Interviewer: The starting design is a 68-residue minibinder against ribosome hibernation promoting factor from a Rhodocyclaceae bacterium.

Target: MQVRIQAHDFDLTPALRDHVTQRVRFAMTRYRDHVHRVDVRLSDENGPRGGVDKRCRLHLRVGGLPDIVVDDTELDLYAAVTRSAERAERALGRQIRRSRSTPSQRLRDWPTETEAGTAEHA

Binder: QDLYDDAKEYLRNLRDDRARRAAFRRFMRKVAAGDPEAREALRRVDSLGVEEQTSIMLRVFLRLMDAQ

This is the structural model for those sequences.
């Protein structure tokens, strides 16, 4: 699994790069055989005193499955990385489970599953 | 005993000193027999700041995953 990091509007120090890389690799541990690459975009949104201003966008390139893109903005950069990575891991888990839960039906119905399945509850 | 779940609990509690240290100890005790850095981390848990604990925990976890 390759991890690439781009920082916009602030400096990406070696310590920050290493920490973000470790957090992303950690979060993807369960599915690391599926994830070929994670592109991480970090930015400091203009909100010098206005609350939430650290943004993390993750783009996962997944073998044999659609790409996953998540985005999270927090007061703290490490929180943004952690939250977006957890969201990405959950989204990936859902895709993997769907791809294996009904293999024969999935193959016949792909990619048209559930476009009508906007059911509401229960 | 899932080491990944222990590490996730640690990361969820970074701002809660008591819960953070408890999760850190649970993780390191499970691996201490085979990892000298984990044994040292257990001895120093009360003197480590949150950033140093986090760096150690991620390093130990990822090292163990790479060894598999």
């Amino acid at each position: 699994m390759q991890v690439r990091i781009q920082a916009h509007d602030f400096d990406l120090t070696p310590a920050l790069r290493d920490h973000v890389t470790q957090r992303v690799r950690f979060a993807m541990t369960r599915y690391r055989d599926h994830v070929h690459r994670v592109d991480v975009r970090l930015s400091d949104e203009n909100g010098p005193r206005g609350g939430v201003d650290k943004r993390c966008r993750l783009h996962l390139r997944v073998g044999g499955l659609p790409d996953i893109v998540v985005d999270d903005t927090e007061l703290d950069l490490y929180a943004a990385v952690t939250r977006s990575a957890e969201r990405a891991e959950r989204a990936l888990g859902r895709q993997i489970r769907r791809s294996r839960s009904t293999p024969s039906q999935r193959l016949r119905d792909w990619p048209t599953e559930t476009e009508a399945g906007t059911a509401e509850h229960a | 005993q899932d080491l990944y779940d222990d590490a996730k609990e640690y990361l969820r509690n970074l701002r809660d000193d008591r819960a953070r240290r408890a999760a850190f100890r649970r993780f390191m005790r499970k691996v201490a027999a085979g990892d000298p850095e984990a044994r040292e981390a257990l001895r120093r848990v009360d003197s480590l700041g949150v950033e140093e604990q986090t760096s150690i925990m991620l390093r130990v976890f990822l090292r163990l995953m790479d060894a598999q």

How does it sit?

Designer: Two binder helices meet one target helix. From helix 1, Tyr4, Ala7, Lys8 and Leu11 gather around target Phe26. From helix 4, Leu58, Phe61, Leu62 and Met65 cover target Gln22, Arg25, Phe26 and Thr29. All structures and binding outcomes here are computed, not measured.

Interviewer: What happens to the binder with leucine in place of Ala7, alanine in place of Glu9 and phenylalanine in place of Leu62?

Designer: Ala7 touches target Phe26, Leu62 meets target Gln22 and Arg25, and Glu9 has no steady partner. Computed binding goes down sharply. No reliable pose emerges to show which mutation is responsible.

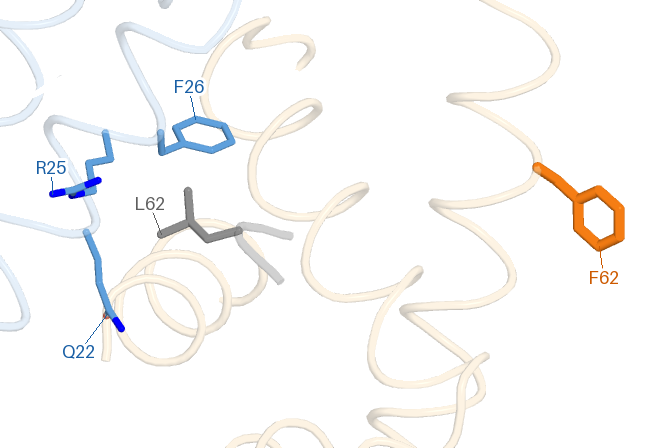
Phenylalanine (orange) in place of Leu62 (gray), overlaid on the starting pose beside target Gln22, Arg25 and Phe26 (blue). Here and below, any dashes link polar atoms that lie close in one sampled model; the description keeps to bonds found in a majority of the models.

Interviewer: And phenylalanine in place of Leu11, glutamine in place of Glu51 and valine in place of Leu64?

Designer: Only Leu11 contacts the target, at Phe26. This mutant is predicted to impair binding greatly, and its placement is uncertain.

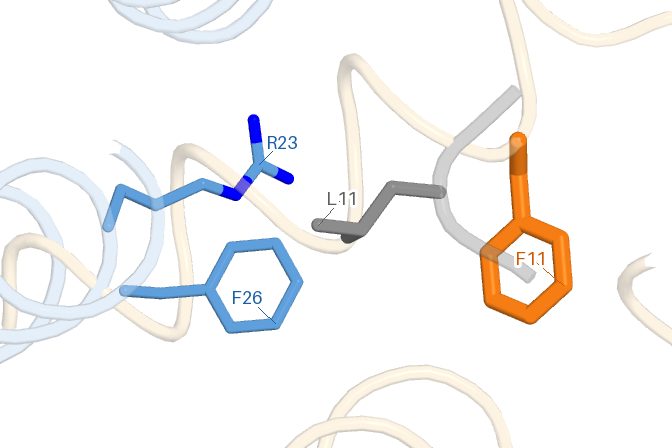
Phenylalanine in place of Leu11, overlaid beside target Arg23 and Phe26.

Interviewer: Tyrosine in place of Leu58, phenylalanine in place of Leu62 and leucine in place of Met65?

Designer: The original three cover target Gln22, Arg25, Phe26 and Thr29. Computed binding falls steeply, leaving no dependable pose. Reshaping so much of helix 4 may spoil its fit.

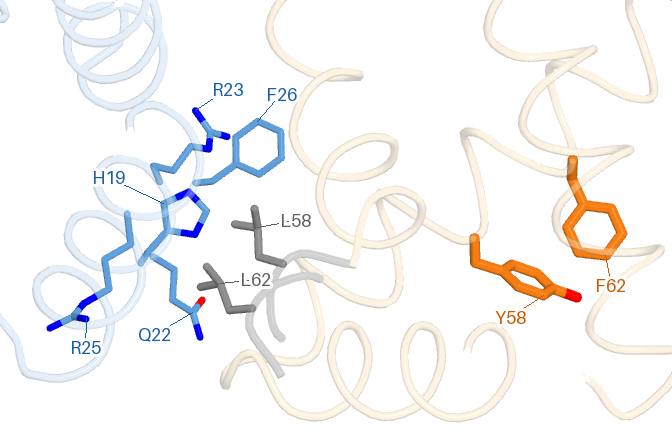
Binder Tyr58 and Phe62, overlaid beside target His19, Gln22, Arg23, Arg25 and Phe26.

Interviewer: What about lysine in place of Leu14?

Designer: This loop residue has no steady target contact. Computed binding goes far down, with no clear pose. Perhaps a positive charge is unwelcome near target Arg23 and Arg83.

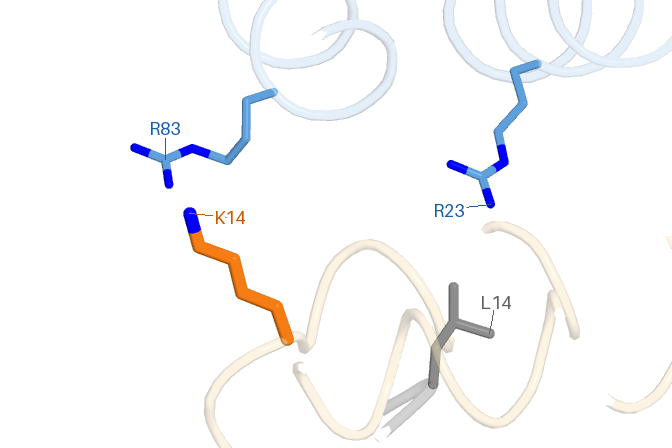
Lysine in place of Leu14, overlaid beside target Arg23 and Arg83.

Interviewer: Glutamine in place of Leu11, aspartate in place of Thr54 and tyrosine in place of Leu58?

Designer: Both leucines lie against target Phe26, while Thr54 grazes target Arg23. The mutant is predicted to impair binding severely and has no settled position. Added polarity may suit that ring poorly.

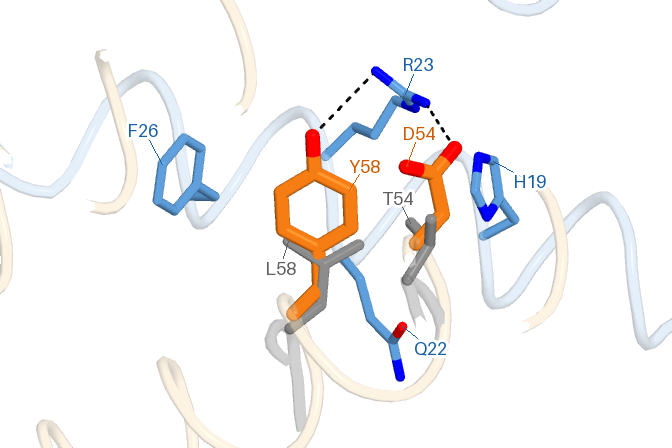
Binder Tyr58 and Asp54, with target His19, Gln22, Arg23 and Phe26.

Interviewer: Glycine in place of Leu58?

Designer: Leu58 rests on target Gln22 and Phe26. Computed binding drops heavily, and the pose becomes unreliable. Glycine probably removes needed packing and may loosen the helix.

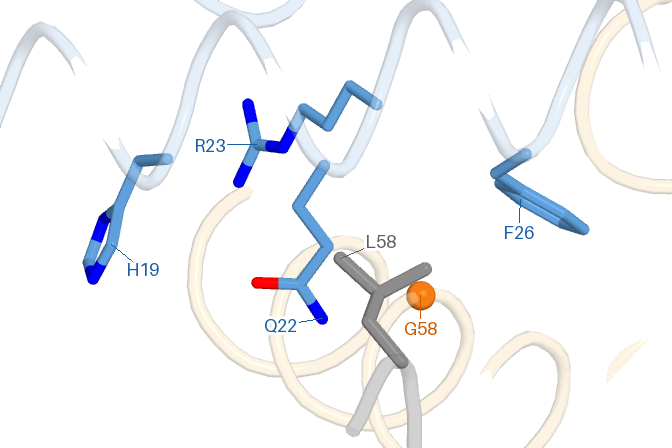
Glycine in place of Leu58, with target His19, Gln22, Arg23 and Phe26.

Interviewer: Phenylalanine in place of both Ala7 and Leu62, tyrosine in place of Leu11 and proline in place of Gly49?

Designer: Ala7 and Leu11 touch target Phe26, Leu62 touches target Gln22 and Arg25, and Gly49 is an unpartnered loop residue. Computed binding goes down sharply, without a trustworthy structure to explain why.

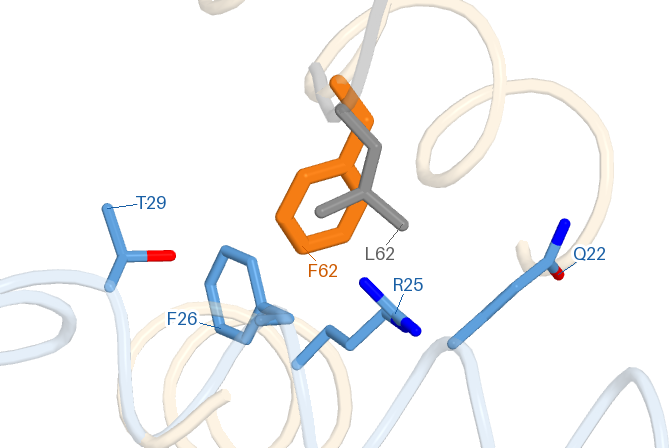
Phenylalanine in place of Leu62, overlaid beside target Gln22, Arg25, Phe26 and Thr29.

Interviewer: Leucine in place of Tyr4, tryptophan in place of Leu14 and tyrosine in place of Leu58?

Designer: Tyr4 and Leu58 touch target Phe26, and Tyr4 hydrogen-bonds to the backbone of target Ala27. Leu14 lacks a partner. These mutations are predicted to impair binding greatly, leaving both pose and cause unresolved.

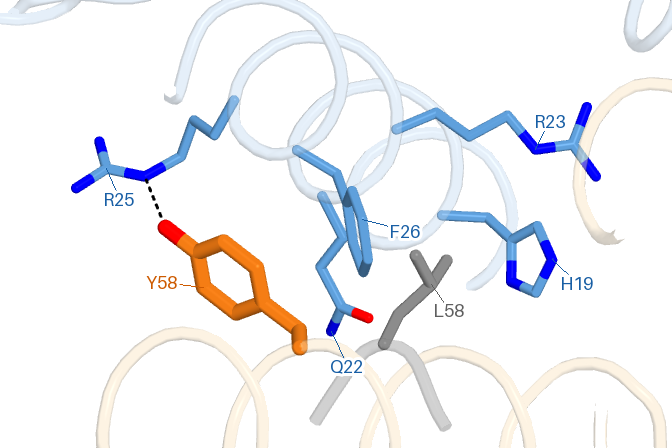
Tyrosine in place of Leu58, with target His19, Gln22, Arg23, Arg25 and Phe26.

Interviewer: Tryptophan in place of Asp5, leucine in place of Ala7 and phenylalanine in place of Leu62?

Designer: Asp5 brushes target Arg30, Ala7 meets target Phe26, and Leu62 meets target Gln22 and Arg25. Computed binding goes up, making this the current lead. Leu7 and Phe62 both touch target Phe26, perhaps enclosing it better, while Trp5 stays peripheral. The binder shifts, bringing Glu51 onto target Tyr78 and Thr54 onto target His19, and losing Tyr4's hydrogen bond. Yet the first mutant also has Leu7 and Phe62, and the contacts don't explain the opposite outcomes.

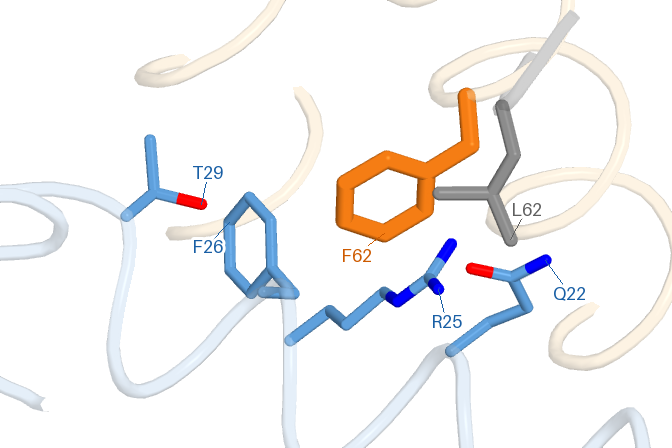
Phenylalanine in place of Leu62, with target Gln22, Arg25, Phe26 and Thr29.

Interviewer: Serine in place of Gly49?

Designer: That loop glycine has no regular target partner. The mutation is predicted to improve binding and joins the current lead. Serine gains no contact, but might restrain the loop.

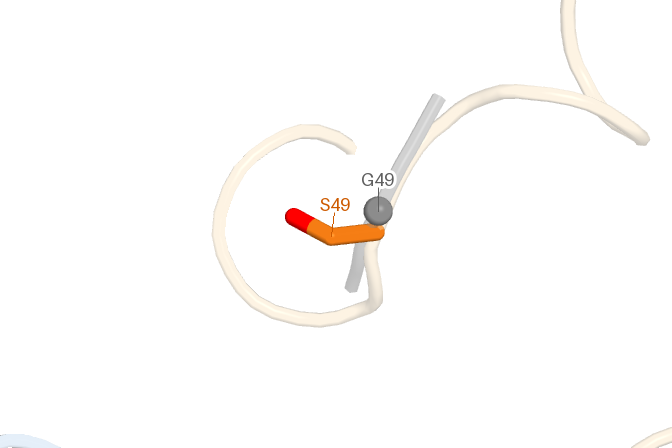
Serine in place of Gly49, with no target residue close enough to draw.

Interviewer: Phenylalanine in place of both Leu7 and Leu58, tyrosine in place of Val31 and aspartate in place of Glu51?

Designer: Both leucines touch target Phe26, Glu51 touches target Tyr78, and Val31 lies outside the interface. Computed binding goes far down. The replacements keep those partners, but binder Ser55 loses a hydrogen bond to target His19, and binder Asp66 a salt bridge to target Arg25. The larger rings may disturb the seating.

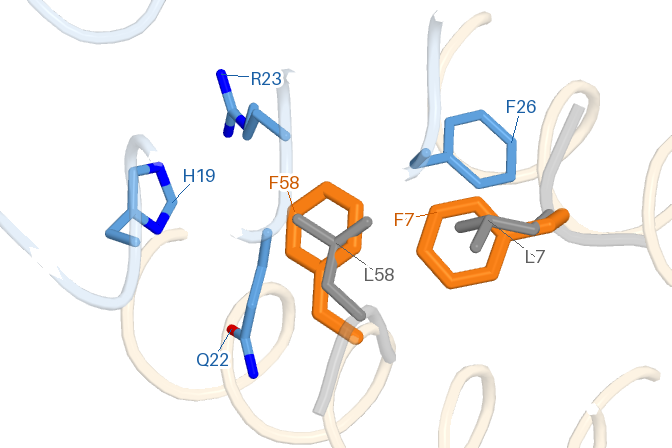
Binder Phe7 and Phe58, with target His19, Gln22, Arg23 and Phe26.

Interviewer: Aspartate in place of Trp5, phenylalanine in place of Lys8, valine in place of Phe62 and tryptophan in place of Asp66?

Designer: Trp5 skims target Arg30, and Phe62 covers target Gln22, Arg25 and Phe26. Lys8 and Asp66 form salt bridges with target Glu89 and Arg25, respectively. Predicted binding plunges, with no credible pose. Removing both charge pairs and the Phe62 ring could each contribute.

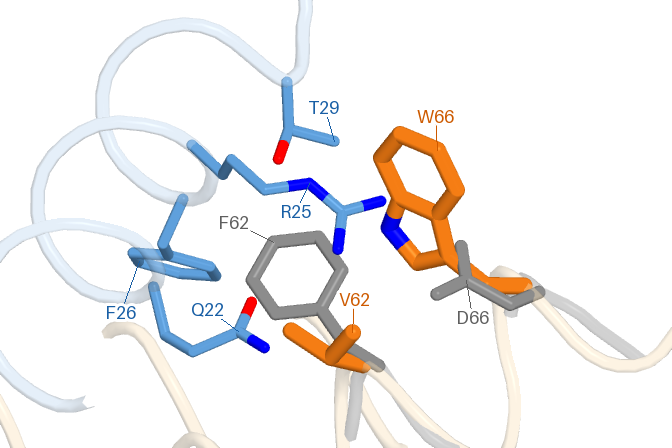
Binder Val62 and Trp66, overlaid beside target Gln22, Arg25, Phe26 and Thr29.

Interviewer: Tyrosine in place of Leu7, histidine in place of Lys8 and isoleucine in place of Asn13?

Designer: Leu7 and Lys8 flank target Phe26, Lys8 pairs with target Glu89, and Asn13 has no partner. The mutant is predicted to impair binding severely. Its placement is unclear, so crowding or a lost salt bridge are only guesses.

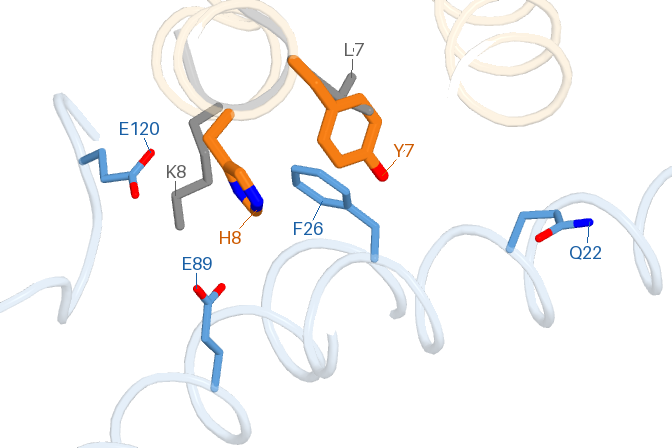
Binder Tyr7 and His8, overlaid beside target Gln22, Phe26, Glu89 and Glu120.

Interviewer: Alanine in place of Glu9, phenylalanine in place of Leu11, glutamate in place of Ser47 and serine in place of Thr54?

Designer: Leu11 lies on target Arg23 and Phe26, and Thr54 on target His19. The others make no steady contact. Computed binding goes up, and all four enter the current lead. Phe11 additionally reaches target Thr82, possibly filling space better, while Ser54 only grazes target His19 and Tyr78.

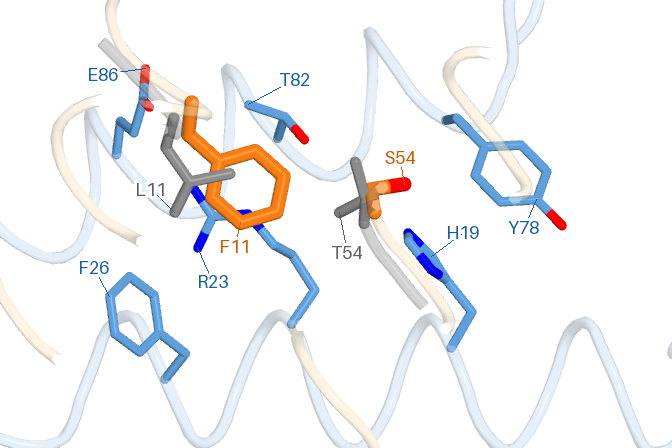
Binder Phe11 and Ser54, with target His19, Arg23, Phe26, Tyr78 and Thr82.

Interviewer: Aspartate in place of Trp5, tyrosine in place of Phe11 and histidine in place of Phe62?

Designer: Trp5 brushes target Arg30, and both phenylalanines adjoin target Phe26. Computed binding drops steeply. His62 hydrogen-bonds to target Gln22, but Tyr11 misses target Thr82, Asp5 has no partner, and Ser55 loses its bond to target His19. The new hydrogen bonds apparently cannot compensate.

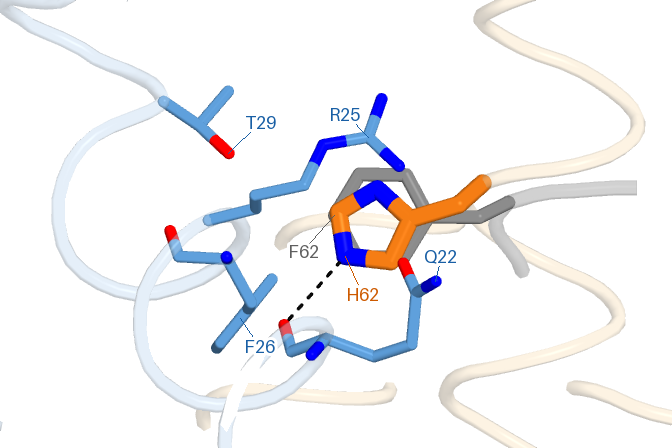
Histidine in place of Phe62, with target Gln22, Arg25, Phe26 and Thr29.

Interviewer: And histidine in place of Phe62 alone?

Designer: Phe62 spans target Gln22, Arg25 and Phe26. This mutation is predicted to impair binding greatly, leaving no reliable pose. A smaller, more polar ring probably covers that patch poorly, which could also explain the previous mutant.

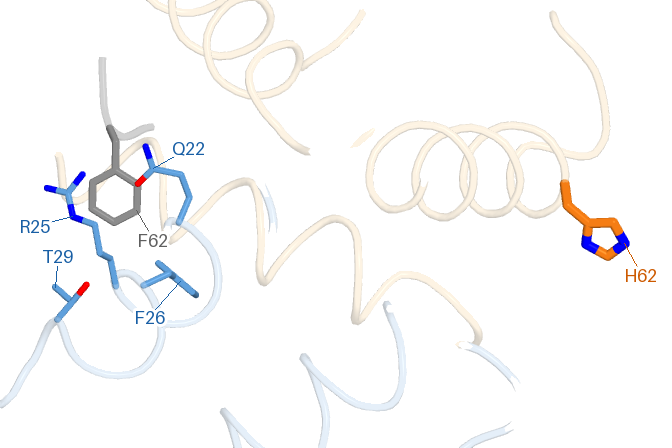
Histidine in place of Phe62, overlaid beside target Gln22, Arg25, Phe26 and Thr29.

Interviewer: Leucine in place of Phe11?

Designer: Phe11 touches target Arg23, Phe26 and Thr82. Computed binding goes down sharply. Leucine keeps the first two partners, but may lack the broad, flat surface that suits arginine and phenylalanine neighbours.

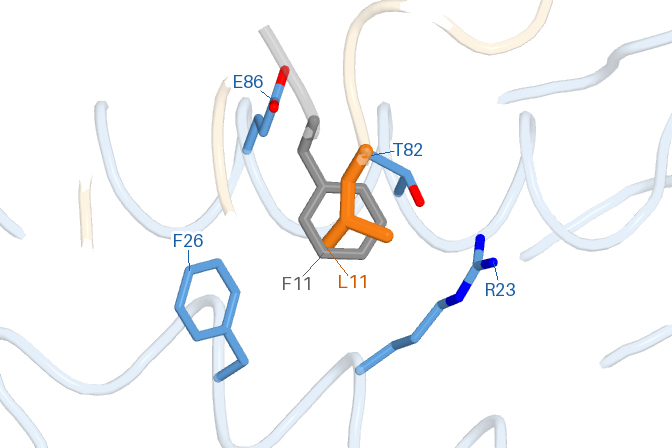
Leucine in place of Phe11, with target Arg23, Phe26, Thr82 and Glu86.

Interviewer: Tyrosine in place of Phe11?

Designer: Starting from the same three contacts, computed binding is about unchanged, and the current lead keeps phenylalanine. Tyrosine also misses target Thr82, suggesting that the aromatic ring matters more than that contact.

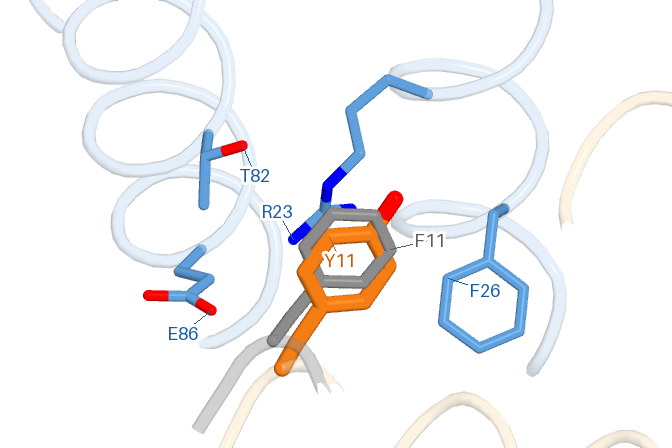
Tyrosine in place of Phe11, with target Arg23, Phe26, Thr82 and Glu86.

Interviewer: Which design is best overall?

Designer: The current lead: QDLYWDLKAYFRNLRDDRARRAAFRRFMRKVAAGDPEAREALRRVDELSVEEQSSIMLRVFFRLMDAQ

It carries Trp5, Leu7, Ala9, Phe11, Glu47, Ser49, Ser54 and Phe62. Its predicted binding is far better than the starting design's, and its interface is confidently modelled.

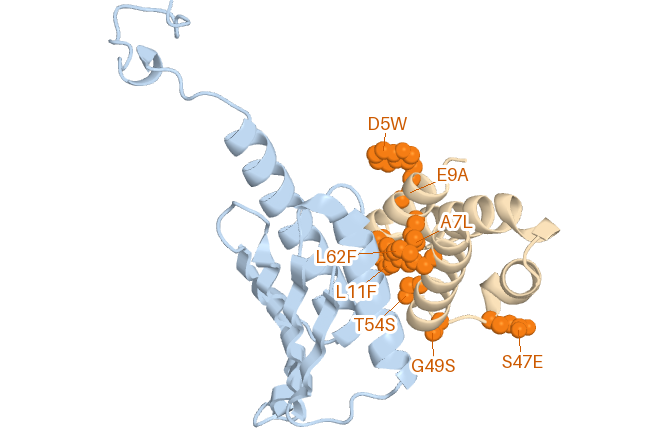
The final complex, with the target pale blue, the binder pale orange and mutated side chains as orange spheres.

Interviewer: What does this target want from a binder?

Designer: The predictions favor a largely hydrophobic enclosure around target Phe26, built from binder Tyr4, Leu7, Lys8, Phe11, Leu58, Phe61 and Phe62. Single mutations support phenylalanine or tyrosine at 11, leucine over glycine at 58, phenylalanine over histidine at 62, and serine at loop position 49.

Around the edge, the favored design pairs Lys8 with target Glu89, Asp66 with target Arg25 and Ser55 with target His19, though no mutant isolates these. The predictions argue against lysine at 14 and, less certainly because other mutations accompany them, aromatic rings at 7 or 58.